# Reading the interface between an antibody Fv and a Fusarium Nudix protein

The target is a Nudix hydrolase domain-containing protein from the Fusarium incarnatum-equiseti species complex, with this sequence: MILSTTLFTTVSTLMILQVLSGLRKRRVLKRYRSSHSSSAMNFLQMSNTVALDYARNILFKKVDKITVGAAILHKSKRSILMLKRAAHETYYPNVFELPGGKIDGAEKIHDAIVREVKEETGLTVTKVIASSEPFTYFTEKTVDEKIILRTTLQLSYVVEVKEDGDGFVVDLEEHSEGRWVEADEADGVVMAGEMKNLVLQALQME

The starting binder is an antibody Fv: VH: QVQLQESGPGLVKPSETLSLTCTVSGYSISSPVLWNWIRQPFGKGLEWMGYIEPLGLTNFNPSLKNRVTISRDTSKNQFSLKLSSVTAADTAVYYCARFDSFSQLQYWGQGTTVTVSS VL: DIQMTQSPSSLSASVGDRVTITCRASQDIDGSLNWYQQKPGKAPKLLIYYASDLQSGVPSRFSGSGSGTDYTFTISSLQPEDIATYFCQQFYIIPLTFGGGTKLEIK

A model of the two together, with the target as the first chain:
């Protein structure tokens, strides 16, 4: 009921916005936003194209690109799996981050999370259990020696995996190692503040 | 509440290096926003000097001919500007500013005047 | 670099007048344009972002429009507190660039 109602309302709002203009469209958007959550959970069943339209028309944001991140909870201890960036990385080599990446082709956001976790760690996602508030940041795209400023929407999720133990397999193309990070270790890891907040919140959920 | 405050010498001799620091309170410098330096010569327009992004990468205005460096000190929640080989043309009000990704929220320091004079 | 040509450079109008300021980019900037108000001795204040979106707390007499290379800023009924210099600024391509400004005075 609640999930179906939310999805139906979102699609109906997008359809209405296509026929409205000017001040009427702005009033509908303002009313809709005040009554709806900005939760990243709303994105899970969306393709990249639908998610971009939702971000622009429902969240009132310019978004050029979407990326996902996955906080993988260890089943038996209070820790999150983080991956160390490879030494050959141009930006922040040897720094730990969450598994994640871009949305491929026509896949849904949920499927992108499952795929990225499998590719980067060998682990099998069974459930998405929580999300952080979506946030945006600038990214740079170089075209013909000019830097175009792009806006990226980060969607981050707490996930459970099928596997019970400490085992994982790091894809060595992008990362050099993985580590289960506990809460008292998280303050010593360099990461963006919003990502650190997600990690700390996930470690308190159990 | 987010606040930005510029500090540094108000007088710099020609050919020396101008050095300013922006102290940020109420928000982490490591957050995914752009940390900018912008200047304004008296009675003139605004000139973007450059920014440092959350992971430490920088972009500078090429009009400044590689005289500009922006750095950060995350332990003090500060970011800094160095402008080398200054001349009278570098006399301006200098602002530090946070630009959020959607350009919907912006926070500016109050500005600090730097005069380049013998 | 994207040059932002702003006109007029100065403008004198009466309270209640409609004021229009224009900004032209040297290339298409896809609506990636801000409008700022700056009062003497103060930092610029963002009024309008993405060409037409009003910043929270900004009076509805301020508006923006345009696309591609041509952008317009309008004050529908000038108030005494609107005395300021107004700037446009593009954020499509680095370096970020500002218009030369329009100094607005009351007759």
């Amino acid at each position: 009921m609640i999930l179906s109602t939310t999805l139906f309302t979102t699609v109906s709002t997008l359809m209405i916005l296509q026929v409205l203009s000017g001040l009427r469209k702005r009033r509908v958007l303002k009313r809709y936003r005040s009554s709806h959550s900005s939760s990243a959970m709303n994105f899970l069943q969306m393709s990249n194209t639908v998610a971009l339209d939702y971000a622009r028309n429902i969240l009132f944001k310019k978004v050029d690109k979407i990326t996902v991140g996955a906080a993988i909870l260890h089943k038996s201890k209070r820790s999150i799996l983080m991956l160390k960036r490879a030494a050959h990385e141009t930006y922040y080599p040897n720094v730990f981050e969450l598994p994640g990446g871009k949305i491929d082709g026509a896949e849904k956001i949920h499927d992108a999370i499952v795929r990225e976790v499998k590719e980067e760690t060998g682990l099998t996602v069974t459930k998405v259990i929580a999300s952080s508030e979506p946030f945006t940041y600038f990214t740079e795209k170089t075209v013909d020696e000019k830097i175009i400023l792009r806006t990226t929407l980060q969607l981050s999720y707490v996930v459970e995996v099928k596997e019970d133990g400490d085992g994982f397999v790091v894809d060595l193309e992008e990362h050099s190692e993985g580590r289960w990070v506990e809460a008292d270790e998280a303050d010593g890891v360099v990461m963006a503040g919003e990502m650190k907040n997600l990690v700390l919140q996930a470690l308190q959920m159990e | 509440q987010v606040q930005l405050q510029e500090s540094g010498p108000g007088l710099v001799k020609p050919s020396e290096t101008l050095s300013l620091t922006c102290t940020v309170s109420g928000y982490s410098i490591s957050s995914p926003v752009l940390w900018n330096w912008i200047r304004q010569p008296f009675g003139k327009g605004l000139e973007w000097m450059g920014y440092i992004e959350p992971l430490g990468l920088t972009n500078f205005n090429p009009s400044l001919k590689n005289r500009v460096t922006i750095s950060r000190d995350t332990s003090k929640n500060q970011f800094s500007l160095k402008l080398s080989s200054v001349t009278a043309a570098d006399t301006a009000v200098y602002y530090c500013a946070r630009f959020d990704s959607f350009s919907q929220l912006q926070y500016w320091g109050q500005g600090t005047t730097v005069t380049v004079s013998s | 670099d994207i040059q932002m040509t702003q006109s007029p450079s100065s403008l004198s109008a009466s309270v209640g007048d409609r004021v229009t300021i224009t900004c032209r980019a040297s290339q298409d900037i896809d609506g990636s344009l801000n409008w700022y108000q700056q009062k003497p001795g103060k930092a610029p204040k963002l009024l309008i972002y993405y060409a037409s979106d009003l910043q929270s707390g900004v009076p509805s007499r301020f508006s923006g429009s345009g696309s591609g290379t041509d952008y317009t800023f309008t004050i529908s009924s000038l108030q005494p507190e609107d005395i300021a210099t107004y700037f446009c600024q593009q954020f499509y391509i680095i370096p970020l660039t500002f218009g030369g400004g329009t100094k607005l005075e009351i007759k």

Antibody residues carry the prefix H: (heavy chain) or L: (light chain), and target residues have none. Numbering is sequential along each chain. All structures and binding effects here are computed, not measured, and may be mistaken.

The site centers on two stretches of target strand, Phe135 to Glu140 and Ile147 to Leu149. The heavy chain covers the first, while CDR-L3 forms backbone hydrogen bonds with the second. Around them lie loops bearing Lys61, Lys62, Tyr91 and Tyr92, and a helix bearing Glu194. Each variant is compared with its parent, the best design up to that point.

## 1. H:Pro32→Met

H:Pro32→Met, in CDR-H1, makes predicted binding much stronger. The proline rests against Phe135, Tyr137 and Glu194. Methionine gives up Phe135 in this model, but keeps the other contacts, reaches Ala192 and forms a hydrogen bond from its backbone to Glu194. Nearby, H:Leu55 gains contact with Met191 and Ala192.

A long, flexible side chain probably fits better between strand and helix, and replacing proline also frees a backbone NH. This variant becomes the parent.

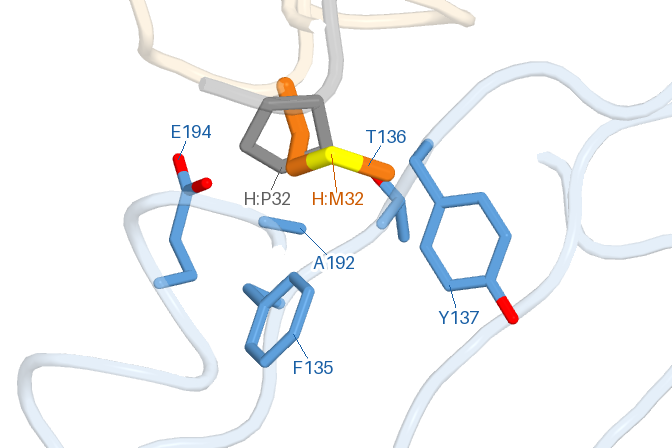
H:Pro32→Met near Phe135, Tyr137, Ala192 and Glu194, with the old side chain in gray, the new one in orange and target residues in blue. In every panel, a dashed line is a polar contact in that particular model; the text counts only contacts that most of the models share.

## 2. H:Asp100→Gly

With H:Asp100→Gly in CDR-H3, predicted binding is much weaker. The aspartate only grazes Phe138, yet the variant cannot be placed reliably on the target. So small a contact does not explain the loss. Aspartate may help hold the loop in shape, whereas glycine allows many backbone conformations. The parent keeps H:Asp100.

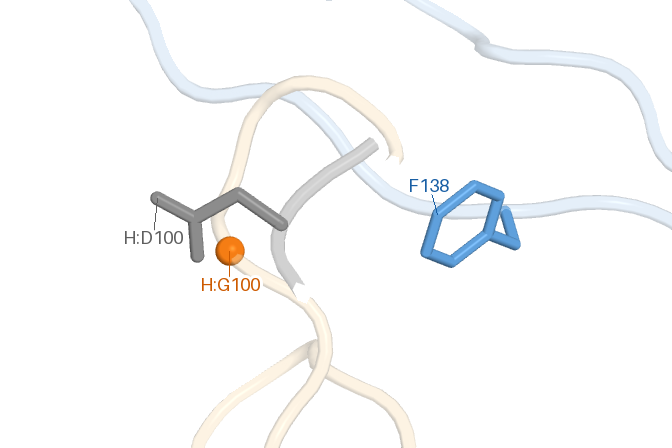
H:Asp100→Gly beside Phe138.

## 3. H:Met32→Ala

Predicted binding weakens with H:Met32→Ala. Alanine still touches Tyr137, but loses Ala192 and Glu194, including the backbone hydrogen bond. H:Leu55 also comes away from Met191 and Ala192.

Alanine has a backbone NH too, so that group alone does not secure the bond. Methionine's reach seems to help seat the loop, and it stays.

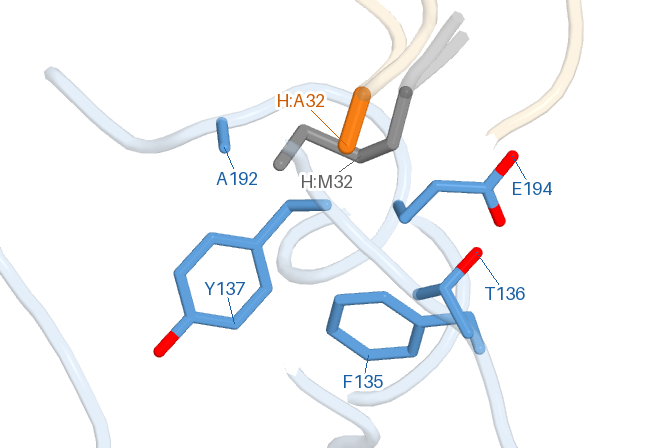
H:Met32→Ala with Phe135, Thr136, Tyr137, Ala192 and Glu194.

## 4. H:Leu34→Val

H:Leu34→Val, also in CDR-H1, gives weaker predicted binding. Leucine spans Phe138 and Leu149, while the shorter valine reaches only Phe138. H:Phe99 moves in against both, but H:Glu53 loses its hydrogen bond to Tyr92, and H:Leu55 leaves Met191 and Ala192. Leucine's size and shape probably suit this hydrophobic patch better, and it is retained.

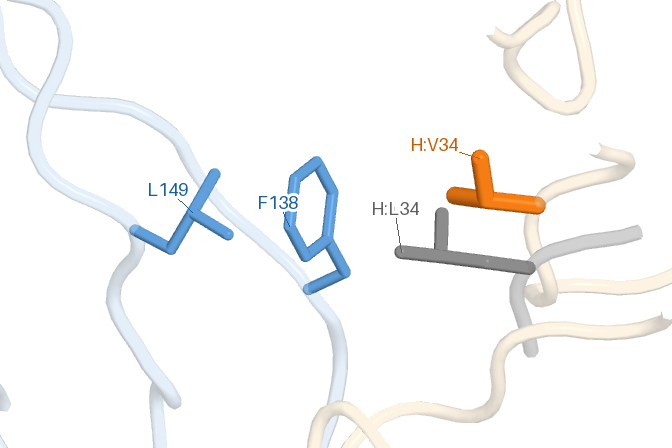
H:Leu34→Val next to Phe138 and Leu149.

## 5. H:Glu53→Ile + H:Ser101→Tyr

The pair H:Glu53→Ile + H:Ser101→Tyr leaves predicted binding about the same. In CDR-H2, the glutamate hydrogen-bonds to Tyr91 and Tyr92 but sits near the like-charged Glu140. Isoleucine removes both the bonds and the likely repulsion, and leans on Phe138. In CDR-H3, tyrosine keeps the serine's contact with Phe138 but drops its hydrogen bond to Thr136.

The binder shifts, and H:Ser31 bonds to Glu194. Gains and losses may cancel, though the mutations cannot be judged separately. Neither is kept.

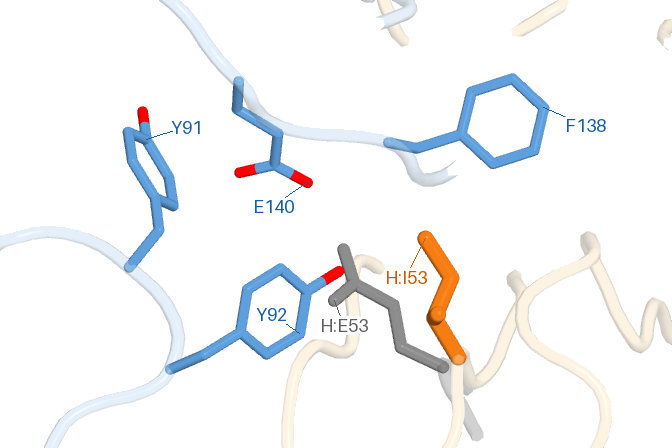
H:Glu53→Ile among Tyr91, Tyr92, Phe138 and Glu140.

## 6. H:Tyr51→Trp

After H:Tyr51→Trp in CDR-H2, predicted binding is far weaker. Tyrosine hydrogen-bonds to Glu140, an acid well suited to accepting a bond from its hydroxyl. The tryptophan variant has no dependable bound structure, so its contacts cannot be read. Its larger ring may crowd the site and misplace the hydrogen-bond donor. Tyrosine remains.

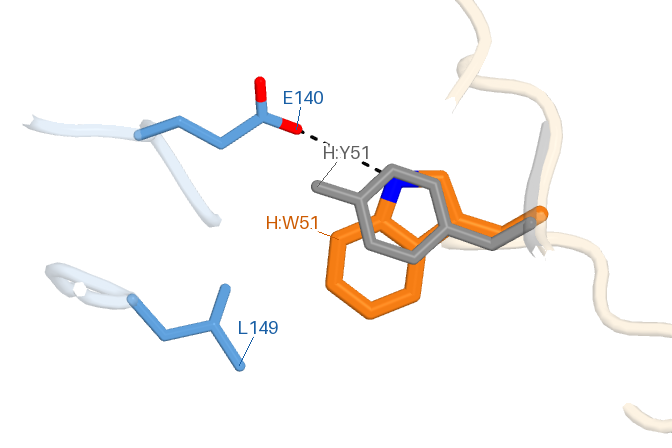
H:Tyr51→Trp near Glu140 and Leu149.

## 7. H:Phe102→Leu

H:Phe102→Leu, in CDR-H3, has little effect on predicted binding. Both side chains lie against Lys61 and Thr136. Leucine adds a backbone hydrogen bond to Thr136, while H:Leu55 loses Met191 and Ala192. An aromatic ring appears unnecessary here, but the swap brings no clear benefit and is not adopted.

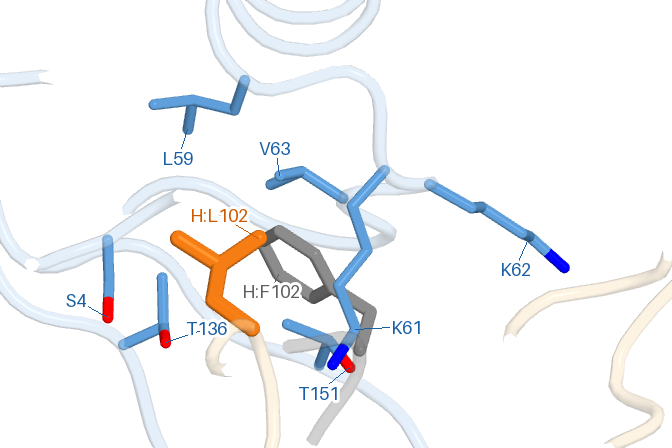
H:Phe102→Leu with surrounding residues, including Lys61, Lys62, Thr136 and Thr151.

## 8. H:Leu57→Arg + H:Phe102→Glu

Together, H:Leu57→Arg + H:Phe102→Glu strengthen predicted binding. In CDR-H2, arginine trades the leucine's contacts with Tyr91 and Tyr92 for a salt bridge to Glu140 and a hydrogen bond to the backbone of Thr90. The new glutamate loses the phenylalanine's contacts and finds no lasting partner in this model. Elsewhere, H:Phe99 and L:Phe91 close in on Phe138, and L:Ile94 meets Leu149. H:Glu53 no longer bonds to Tyr92 or sits close to Glu140.

Pairing a positive charge with Glu140 is a plausible explanation, but neither mutation is tested alone. Both enter the parent.

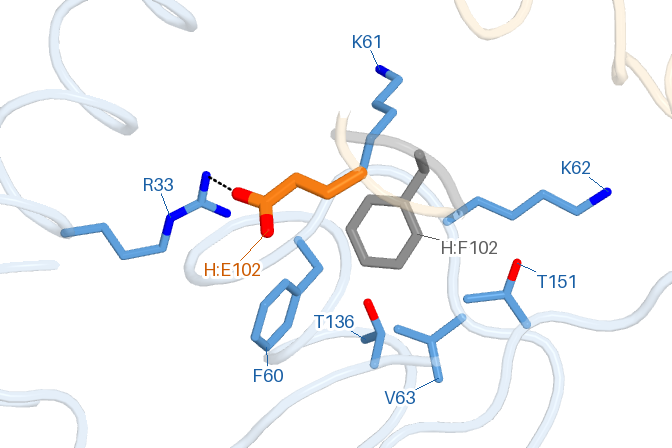
H:Phe102→Glu with nearby residues, including Phe60, Lys61, Lys62 and Thr136.

## 9. H:Glu53→Asn

Predicted binding is essentially unchanged by H:Glu53→Asn. In this parent the glutamate only brushes Tyr92, and asparagine is similarly marginal beside Tyr92 and Glu140. H:Tyr51 gains some packing against Glu140. With the glutamate already clear of that acid, there may be little repulsion left to relieve. The parent stands.

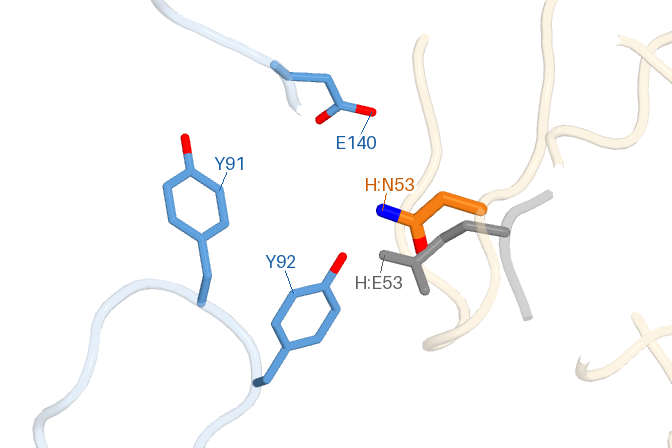
H:Glu53→Asn near Tyr91, Tyr92 and Glu140.

## 10. H:Ser30→Gly + H:Leu34→Pro

Combining H:Ser30→Gly + H:Leu34→Pro in CDR-H1 weakens predicted binding. Glycine loses the serine's faint contact with Gly193, while proline still meets Phe138. H:Tyr51 and H:Ser101 find new contacts, but the H:Met32 backbone bond to Glu194 disappears, as do the packing of H:Ser101 against Phe138 and a salt bridge between L:Asp30 and Lys62.

Glycine loosens a backbone and proline constrains it, so either could disturb the loop around H:Met32. Both are discarded.

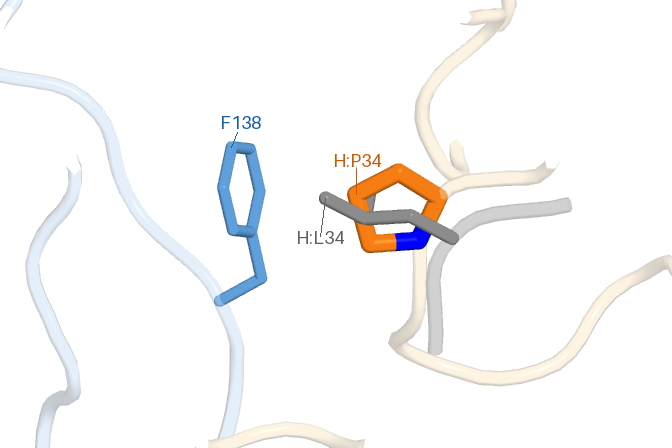
H:Leu34→Pro beside Phe138.

## 11. H:Tyr51→Arg + L:Tyr50→Ala

H:Tyr51→Arg + L:Tyr50→Ala makes predicted binding much weaker. The heavy-chain tyrosine bonds to Glu140, and the light-chain one, in CDR-L2, lies against Lys62. With both replaced, no trustworthy arrangement of the complex emerges.

Arginine could in principle pair with Glu140, but a salt bridge needs suitable geometry as well as opposite charge. The tryptophan result makes H:Tyr51 a suspect, although losing the ring beside Lys62 could also matter. Both tyrosines stay.

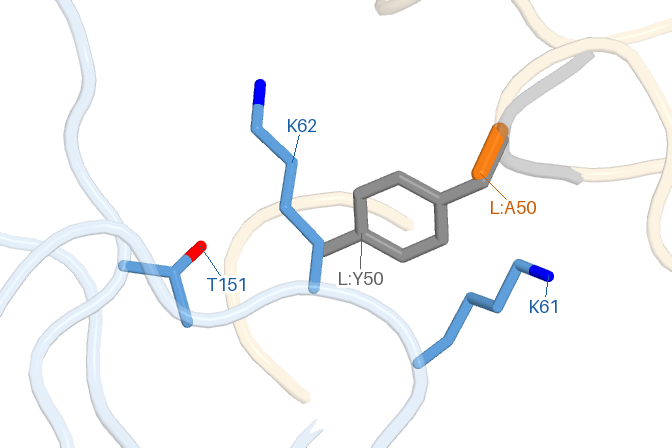
L:Tyr50→Ala near Lys61, Lys62 and Thr151, with the variant laid onto the parent's pose.

## 12. H:Ser30→Thr

With H:Ser30→Thr, predicted binding holds about level. The serine's light touch on Gly193 becomes a hydrogen bond between the two backbones. That bond does not use threonine's extra methyl group, and it brings no evident gain at this edge of the site. Serine is retained.

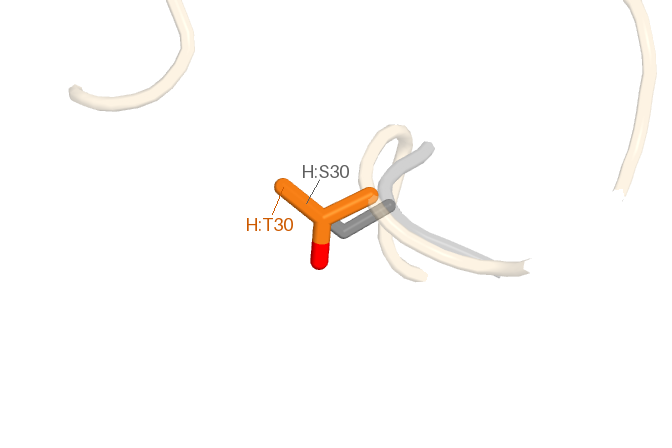
H:Ser30→Thr, with no target residue close enough to be drawn.

## 13. H:Pro54→Tyr

H:Pro54→Tyr, in CDR-H2, yields stronger predicted binding. Proline makes only glancing contact with Tyr92, whereas tyrosine settles against Ala192. Its neighbors engage more closely too: H:Glu53 and H:Arg57 both press against Tyr92, and H:Glu53 regains its hydrogen bond there.

Alanine's small side chain leaves room for a broad ring to approach. That added cover, perhaps with a loop relaxed by the loss of proline, may explain the gain. The mutation joins the parent.

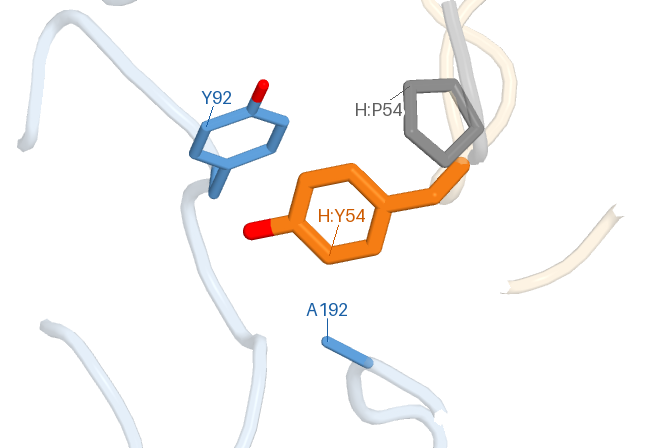
H:Pro54→Tyr with Tyr92 and Ala192.

## 14. H:Asn59→Arg + H:Phe99→Leu

Little changes in predicted binding with H:Asn59→Arg + H:Phe99→Leu. In CDR-H2, arginine replaces a hydrogen bond to Glu140 with a salt bridge and also contacts Ile147. In CDR-H3, leucine meets Phe138 as phenylalanine does. H:Leu34 reaches Leu149 and H:Leu55 reaches Val95, but H:Glu53 and H:Arg57 let go of Tyr92.

Those losses may offset the gains, and another arginine may add little when H:Arg57 already pairs with Glu140. Neither mutation is carried forward.

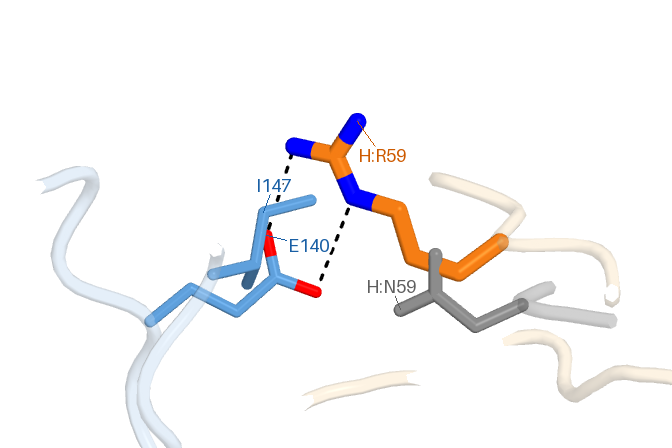
H:Asn59→Arg next to Glu140 and Ile147.

## 15. H:Ser30→Thr

On the current parent, H:Ser30→Thr leaves predicted binding roughly where it was. Here serine already makes the backbone bond to Gly193, and threonine loses it. The binder shifts, taking H:Met32 away from Glu194 and H:Tyr54 away from Ala192. The contacts do not explain why this costs so little, a reason to be cautious about any single modelled bond. Serine stays.

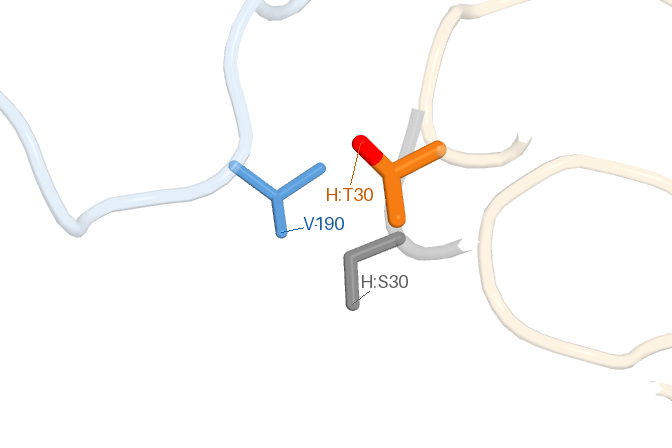
H:Ser30→Thr near Val190.

## The best design and what the target wants

The best design is variant 13, carrying H:Pro32→Met + H:Pro54→Tyr + H:Leu57→Arg + H:Phe102→Glu. Its predicted binding is much stronger than that of the start, and its interface is modelled with confidence. In this model, H:Glu102 forms a salt bridge with Lys61 and a hydrogen bond to the backbone of Thr136.

Its sequence is: VH: QVQLQESGPGLVKPSETLSLTCTVSGYSISSMVLWNWIRQPFGKGLEWMGYIEYLGRTNFNPSLKNRVTISRDTSKNQFSLKLSSVTAADTAVYYCARFDSESQLQYWGQGTTVTVSS VL: DIQMTQSPSSLSASVGDRVTITCRASQDIDGSLNWYQQKPGKAPKLLIYYASDLQSGVPSRFSGSGSGTDYTFTISSLQPEDIATYFCQQFYIIPLTFGGGTKLEIK

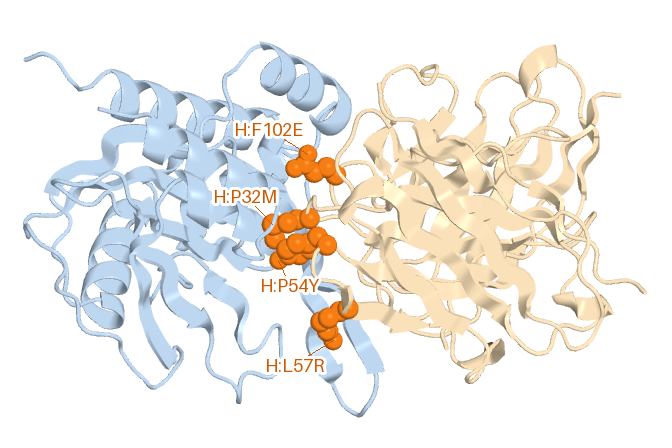
The final complex, with the target in pale blue, the binder in pale orange and side chains that differ from the start as orange spheres.

The predictions favor hydrophobic cover around Tyr137 and Ala192, from a long methionine at H:32 and a tyrosine ring at H:54. These positions have the clearest evidence, since each improves through a single mutation. Around Phe138, they favor leucine at H:34, alongside H:Phe99 and L:Phe91.

Glu140 appears to want well-placed hydrogen-bond donors and a positive charge, supplied by H:Tyr51, H:Asn59 and H:Arg57. Near Lys61, glutamate at H:102 suits the local charge, although it and H:Arg57 are supported only as a pair. H:Ser101 bonds to Thr136, and L:Tyr92 and L:Ile94 hold the backbone of Leu149 and Ile147, though these CDR-L3 positions are never varied.

The predictions argue against shortening H:Met32 or H:Leu34, replacing H:Tyr51, and putting glycine at H:100, where a residue with almost no target contact still matters. Threonine at H:30, asparagine at H:53 and a further arginine at H:59, in the combination tried, offer no clear predicted gain.